User: The target is an ASCH domain-containing protein from Bartonella, possibly a single domain of it: MVAYSFQNQFASSVANGLKRQTTRPIRKNRHAKIGDKLQLFTGLRTKECRKLLTKEPICTAVDAIEIHLSDCTHAKIERIVVNGRELLDDEVEAFAKADGFLGSATQAPSEEMAAFFHHFYGSGVFRGRVIHW

The starting binder is an antibody Fv: VH: DVQLQESGPSLVKPSQTLSLTCSVTGDSDGLDLWSWIRKFPGNRLEYMGFVADEGRIYYNPSLKSRISITRDTSKNQYYLDLNSVTTEDTATYYCANINENYWGQGTLVTVSA VL: DIVLTQSPATLSVTPGNSVSLSCRASQSVLNYFHWYQQKSHESPRLLIKYTNERDSGIPSRFSGSGSGTDFTLSINSVETEDFGMYFCQQQATSPFTFGGGTKLEIK

Predicted complex (target, then binder):
Amino acid sequence: MVAYSFQNQFASSVANGLKRQTTRPIRKNRHAKIGDKLQLFTGLRTKECRKLLTKEPICTAVDAIEIHLSDCTHAKIERIVVNGRELLDDEVEAFAKADGFLGSATQAPSEEMAAFFHHFYGSGVFRGRVIHW
Amino acid sequence: DVQLQESGPSLVKPSQTLSLTCSVTGDSDGLDLWSWIRKFPGNRLEYMGFVADEGRIYYNPSLKSRISITRDTSKNQYYLDLNSVTTEDTATYYCANINENYWGQGTLVTVSA
Amino acid sequence: DIVLTQSPATLSVTPGNSVSLSCRASQSVLNYFHWYQQKSHESPRLLIKYTNERDSGIPSRFSGSGSGTDFTLSINSVETEDFGMYFCQQQATSPFTFGGGTKLEIK
Repeated sequence: MVAYSFQNQFASSVANGLKRQTTRPIRKNRHAKIGDKLQLFTGLRTKECRKLLTKEPICTAVDAIEIHLSDCTHAKIERIVVNGRELLDDEVEAFAKADGFLGSATQAPSEEMAAFFHHFYGSGVFRGRVIHW
Repeated sequence: DVQLQESGPSLVKPSQTLSLTCSVTGDSDGLDLWSWIRKFPGNRLEYMGFVADEGRIYYNPSLKSRISITRDTSKNQYYLDLNSVTTEDTATYYCANINENYWGQGTLVTVSA
Repeated sequence: DIVLTQSPATLSVTPGNSVSLSCRASQSVLNYFHWYQQKSHESPRLLIKYTNERDSGIPSRFSGSGSGTDFTLSINSVETEDFGMYFCQQQATSPFTFGGGTKLEIK
């Protein structure tokens, strides 16, 4: 069993099944592998911790990912590489939506994703895993 | 939970290198952006930079030529080196993971002859 | 750099009354905007994250509002433990920056 905590902005979409993947940086402890049960929380390190799904989902895929963010003052996604394949522009937008970045009247999904990743992980090259369920 | 603790000298002479250690204890795996922040006399806060476990770094451009932040994951420590200090570098230095809201207690470093 | 301008610099209040603290950003910071409290000889304490979300354990008398460039921290019925410094912080654009602070003091 592998646990993942989500920012509150994703809680509804995880709970209702619209968000079925998460992108996480490389870490010491292993990420999920295919077949693992996933514990999906909000507030995992807090007293407000709660499970987002009553039935724990099963990991269905794990992808290697690189996200190349610009180092300028307004971060942008320059490219995304999944399992060694660079995504096309429309695939980047679709990836951002699948990762839970729905966009708004003033931001495309990829722009929202860029701001989020810059906030949590900084600019440059993010290396990690995409965990699917 | 995670605890952070700063250690290092409280007095540094001008032109020397200010070197601090942040010791991290608790379940810190998967956390990112191990940061240094300082508070000057007069209550001005400055974000100095970060290091990530996999080696990504960011330095505030105002400090870029003088700052180095490094990480030793085997010891669960990260470090600040600030070169060529002046009296204007006198501040309370915090190590922090601000995304997860973990802060050290802070350490006052005075730069004086 | 994004400049965060806090006003007023000092705010005197009688316990039990309500106050609002203002922070204005020189350009949009989206919702990546946070409020900290810092009392003497303590580390900063996160109060409000992402403009309006209280951090774990923060009393409901604290609330945040605003968007883009104009943000407000509200404290309803100020208590004696609330006196101290308040800082806004943006984490939308590098370098990450803090406001100059508002001192909340007893009237």

Where does it sit?

Model: Its heavy chain (HC) and light chain (LC), each numbered sequentially, meet a target helix carrying H118, H119, F120 and Y121. HC CDR-H1 also reaches the target loops at R27 to N29 and R45, while LC CDR-L2 touches target N8, T46 and E48. All structures and binding effects here are computed from modelled interfaces, not measured. Each step is compared with the incumbent, the best design so far.

User: What does HC L33→R do?

Model: Predicted binding is far weaker. In CDR-H1, HC L33 rests against target F120 and Y121, and with arginine the model finds no reliable placement for the antibody. A long, charged side chain probably suits this aromatic patch less well than a compact hydrophobic one.

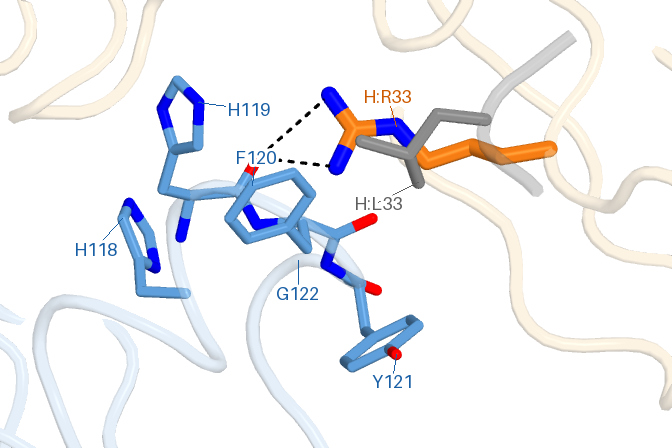
HC L33→R beside target H118 to G122, with the old side chain in gray, the new one in orange and the target in blue. Each close-up shows one of several predicted models, with close polar atoms joined by dashes; the text counts only contacts that most of the models share.

User: And HC N99→H?

Model: The calculation strongly disfavors it. HC N99, in CDR-H3, lies against target F120 and hydrogen-bonds to its backbone. The histidine variant has no dependable pose, perhaps because a ring cannot reproduce the small amide's bonding geometry.

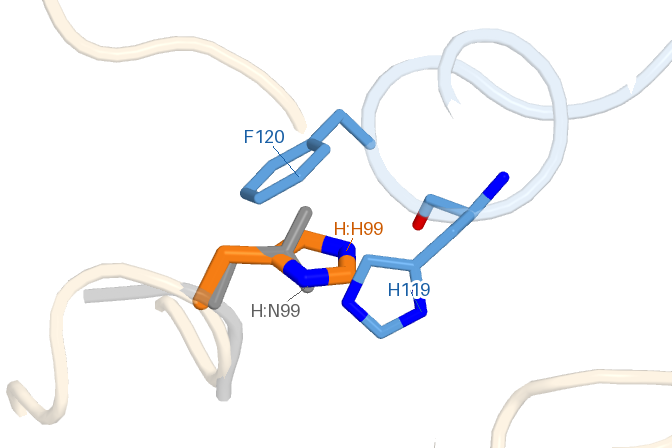
HC N99→H with target H119 and F120.

User: What about LC Q91→Y?

Model: It is far inferior by the score. LC Q91, in CDR-L3, leans on target H119 and hydrogen-bonds to its backbone. Tyrosine leaves the complex without a trustworthy model, and may be too large and rigid to stand in for the flexible amide.

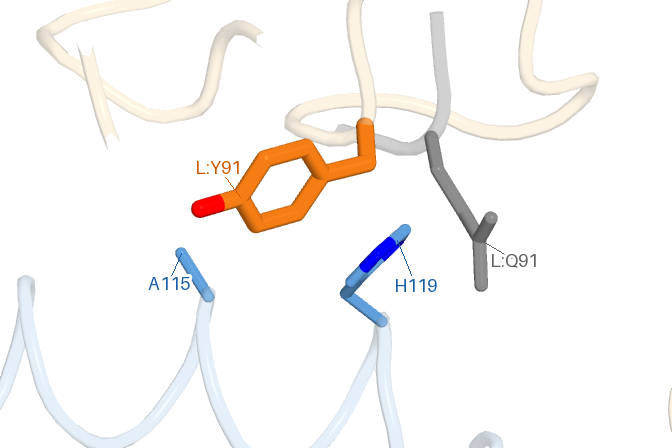
LC Q91→Y with target A115 and H119.

User: How does LC E53→L fare?

Model: It is expected to hurt greatly. LC E53, in CDR-L2, touches target N8 and hydrogen-bonds to it. Leucine cannot form that side-chain bond, which may be why no convincing pose emerges.

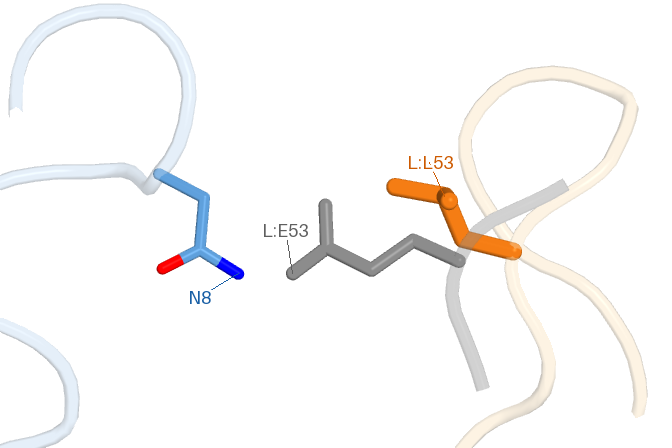
LC E53→L with target N8.

User: What happens with HC G55→E?

Model: Predicted binding is much weaker, so the starting design remains the incumbent. HC G55, in CDR-H2, has no persistent contact with the target, and the variant cannot be placed with confidence. The contacts do not explain this result.

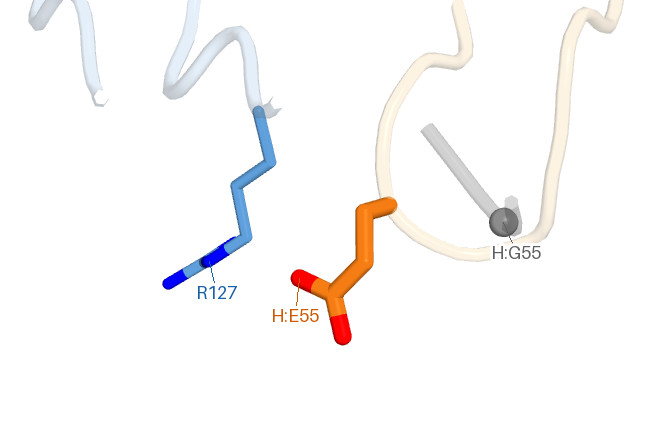
HC G55→E near target R127, with the variant laid onto the earlier design's pose.

User: And HC L31→F?

Model: Predicted binding is stronger, and this becomes the incumbent. Both leucine and phenylalanine at this CDR-H1 position lie against target R45, but nearby HC D27 now adds a salt bridge to that arginine. An aromatic face is a good partner for arginine, and it plausibly holds R45 where the aspartate can reach it.

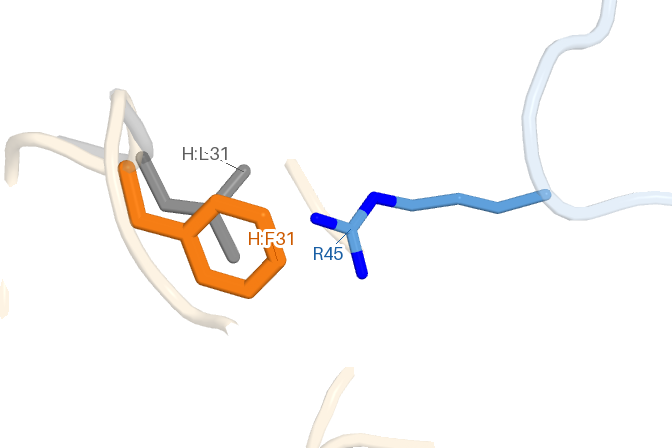
HC L31→F with target R45.

User: What does HC D27→Q do on that background?

Model: The calculation disfavors it. HC D27 engages target R45 through its own backbone hydrogen bond and the salt bridge, whereas glutamine only grazes it. Losing the negative charge is the likely cost, so aspartate stays.

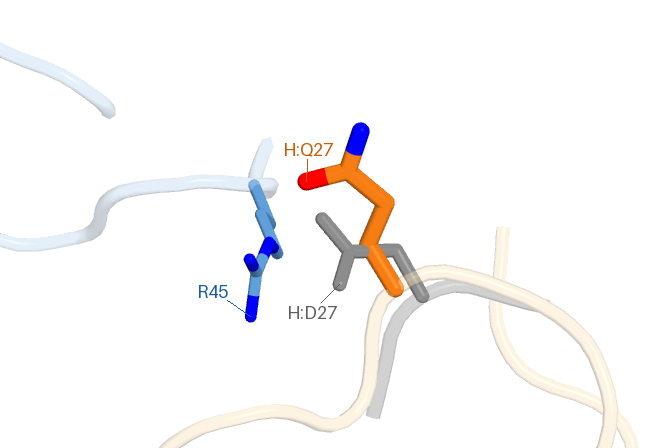
HC D27→Q with target R45.

User: And HC D29→N, in the same loop?

Model: Predicted binding is about the same, and the incumbent stands. HC D29 contacts target R27, K28 and N29, with hydrogen bonds to the backbones of the latter two and to the N29 side chain. The asparagine keeps its packing on target N29 and uses its own backbone to bond to target R45. That new contact may offset the losses.

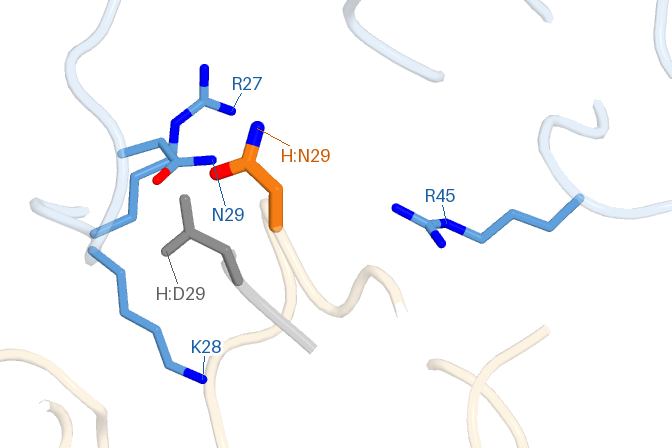
HC D29→N with target R27, K28, N29 and R45.

User: What about LC E53→D?

Model: It is inferior by the score and is dropped. Aspartate keeps the charge but is a carbon shorter, and it merely brushes target N8 where glutamate makes a hydrogen bond. Elsewhere, LC Y50 gains a hydrogen bond to target H119, and HC R56 loses its packing on target Y121. Taken with the leucine result, this suggests that the position needs both polarity and reach.

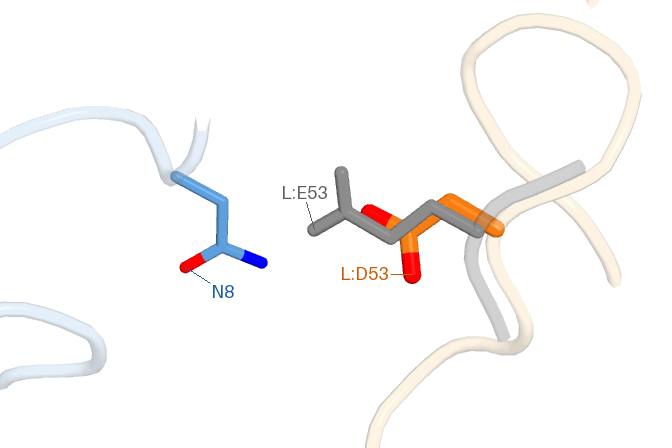
LC E53→D with target N8.

User: What does HC G55→E do with HC F31 present?

Model: Here it is expected to help, and it joins the incumbent. Where glycine has no lasting contact, glutamate lies against target V125 and forms a salt bridge with target R127, both on a strand. HC R56 also spreads onto target G124 and V125, and HC N99 gains a hydrogen bond to the backbone of target H119. The charge pairing plausibly anchors CDR-H2. Only HC L31→F separates this variant from the earlier, poor one, and the contacts do not reveal why that reverses the result.

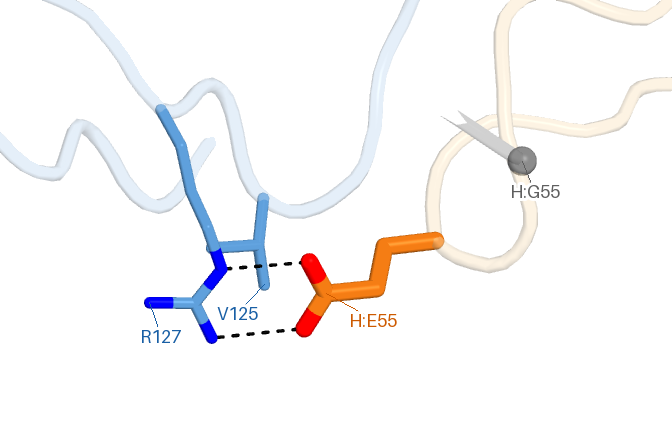
HC G55→E with target V125 and R127, with the old binder laid onto the new pose.

User: And HC Y58→H?

Model: The score is essentially level, so tyrosine stays. This CDR-H2 tyrosine has no consistent target contact, and histidine just skims target D71. The bond from HC N99 to the target H119 backbone disappears, with little apparent cost.

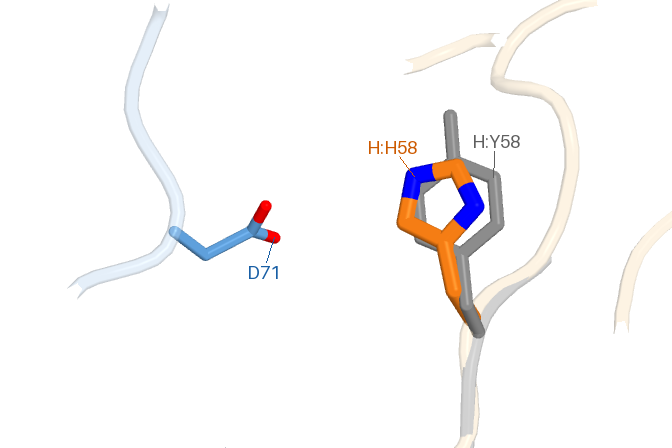
HC Y58→H with target D71.

User: How about LC F96→W?

Model: The calculation favors it, and it is carried forward. LC F96, in CDR-L3, sits against target H118. Tryptophan preserves that contact and adds a hydrogen bond, presumably through its ring NH, which phenylalanine lacks. HC E55 also gains a backbone-to-backbone bond with target V125. At target H119, LC H34 picks up a hydrogen bond while the backbone of LC Q91 loses one. A ring that both packs and bonds seems well matched to the histidine.

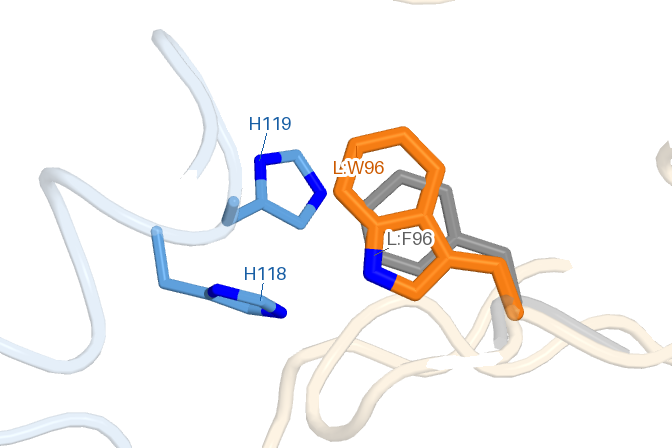
LC F96→W with target H118 and H119.

User: What does HC G30→S change?

Model: It is expected neither to help nor to hurt, and is not kept. Glycine and serine alike make only glancing contact with target R27, so the added hydroxyl appears to find little to do in this part of CDR-H1.

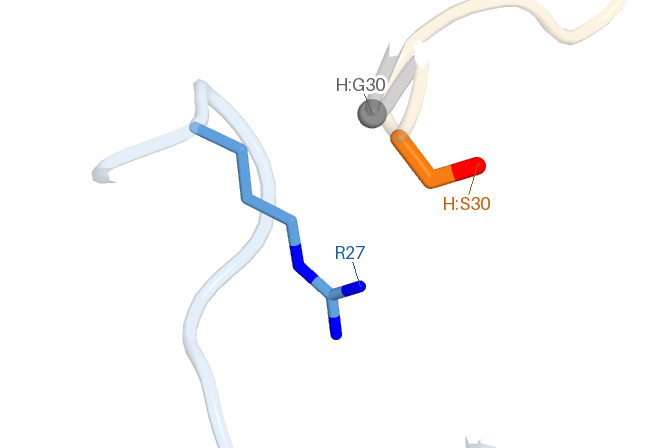
HC G30→S with target R27.

User: And HC D32→N?

Model: Predicted binding is far weaker, so aspartate stays. Either residue at this CDR-H1 position rests on target Y121. The visible change is in CDR-H2, where HC E55 loses its packing and its backbone bond with target V125. The aspartate's charge may help organize the binding loops, but the local contacts do not account for so large a drop.

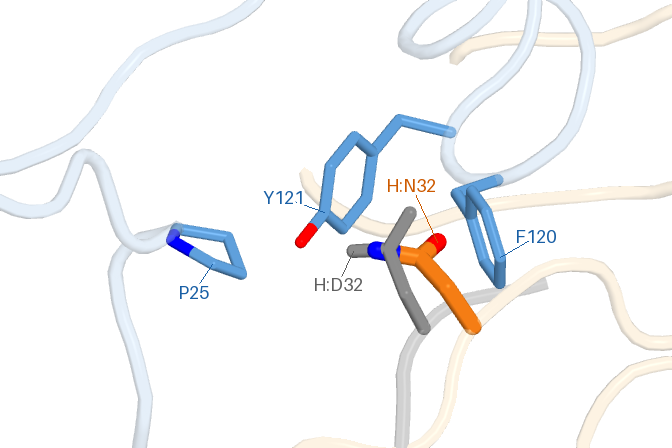
HC D32→N with target P25, F120 and Y121.

User: What about HC L33→Y?

Model: It is heavily disfavored by the calculation and is dropped. Leucine's fit against target F120 and Y121 gives way to a complex with no reliable pose. Tyrosine and arginine are both larger and more polar than leucine, so their shared result suggests a tight hydrophobic space.

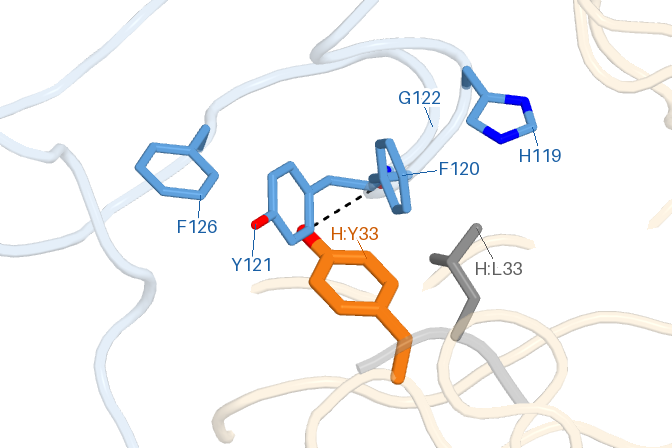
HC L33→Y with target H119 to G122 and F126.

User: And LC Q27→H?

Model: Predicted binding is practically unchanged, and glutamine stays. Neither residue at this CDR-L1 position keeps up any contact with the target, which probably explains the indifference.

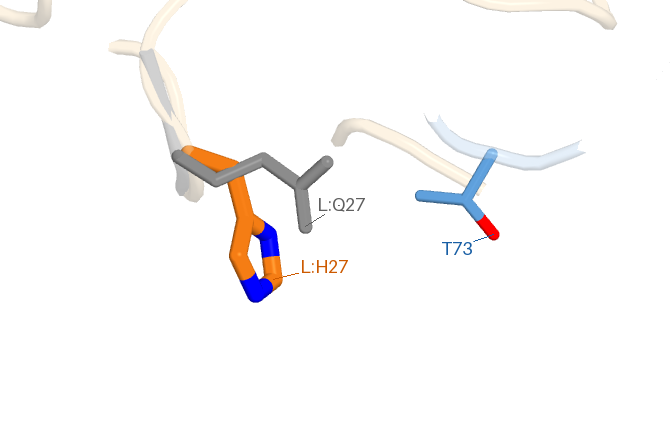
LC Q27→H with target T73.

User: Which design comes out best overall?

Model: The one with HC L31→F + HC G55→E + LC F96→W. It is far superior to the start by the score, and its interface is modelled with confidence.

Its sequence is: VH: DVQLQESGPSLVKPSQTLSLTCSVTGDSDGFDLWSWIRKFPGNRLEYMGFVADEERIYYNPSLKSRISITRDTSKNQYYLDLNSVTTEDTATYYCANINENYWGQGTLVTVSA VL: DIVLTQSPATLSVTPGNSVSLSCRASQSVLNYFHWYQQKSHESPRLLIKYTNERDSGIPSRFSGSGSGTDFTLSINSVETEDFGMYFCQQQATSPWTFGGGTKLEIK

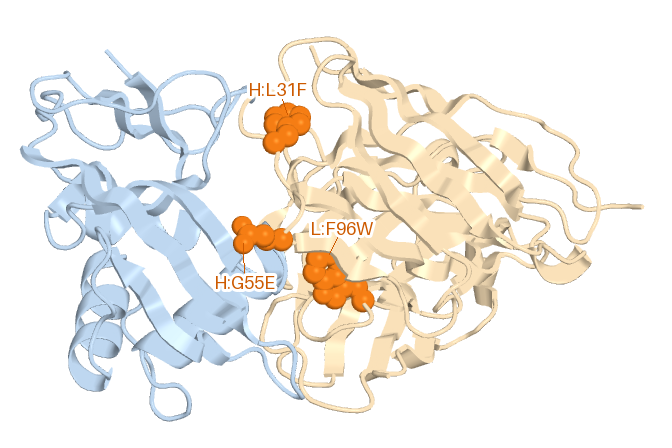
The whole final complex, with the target in pale blue, the binder in pale orange and the side chains that differ from the start as orange spheres.

User: What does this target want from a binder?

Model: The predictions favor a close fit around the target helix from H118 to Y121. That means compact, hydrophobic HC L33 against F120 and Y121, amides at HC N99 and LC Q91 to bond to the helix backbone, and a hydrogen-bonding aromatic, LC W96, at H118. HC D32, beside target Y121, is preferred to its neutral amide. LC Y32, H34 and Y50 and HC R56 also contact this helix, though their replacement is untested.

Around that core, the predictions favor acidic partners for two target arginines: HC D27, supported by aromatic HC F31, at R45, and HC E55 at R127, the latter only with HC F31 present. Target N8 is best served by the long polar side chain of LC E53.

The changes to avoid, by these calculations, are bulkier residues at HC 33, HC 99 and LC 91, loss of charge at HC 27 or HC 32, and a shorter or nonpolar side chain at LC 53. The replacements tried at HC 29, HC 30, HC 58 and LC 27 are tolerated but bring no predicted gain.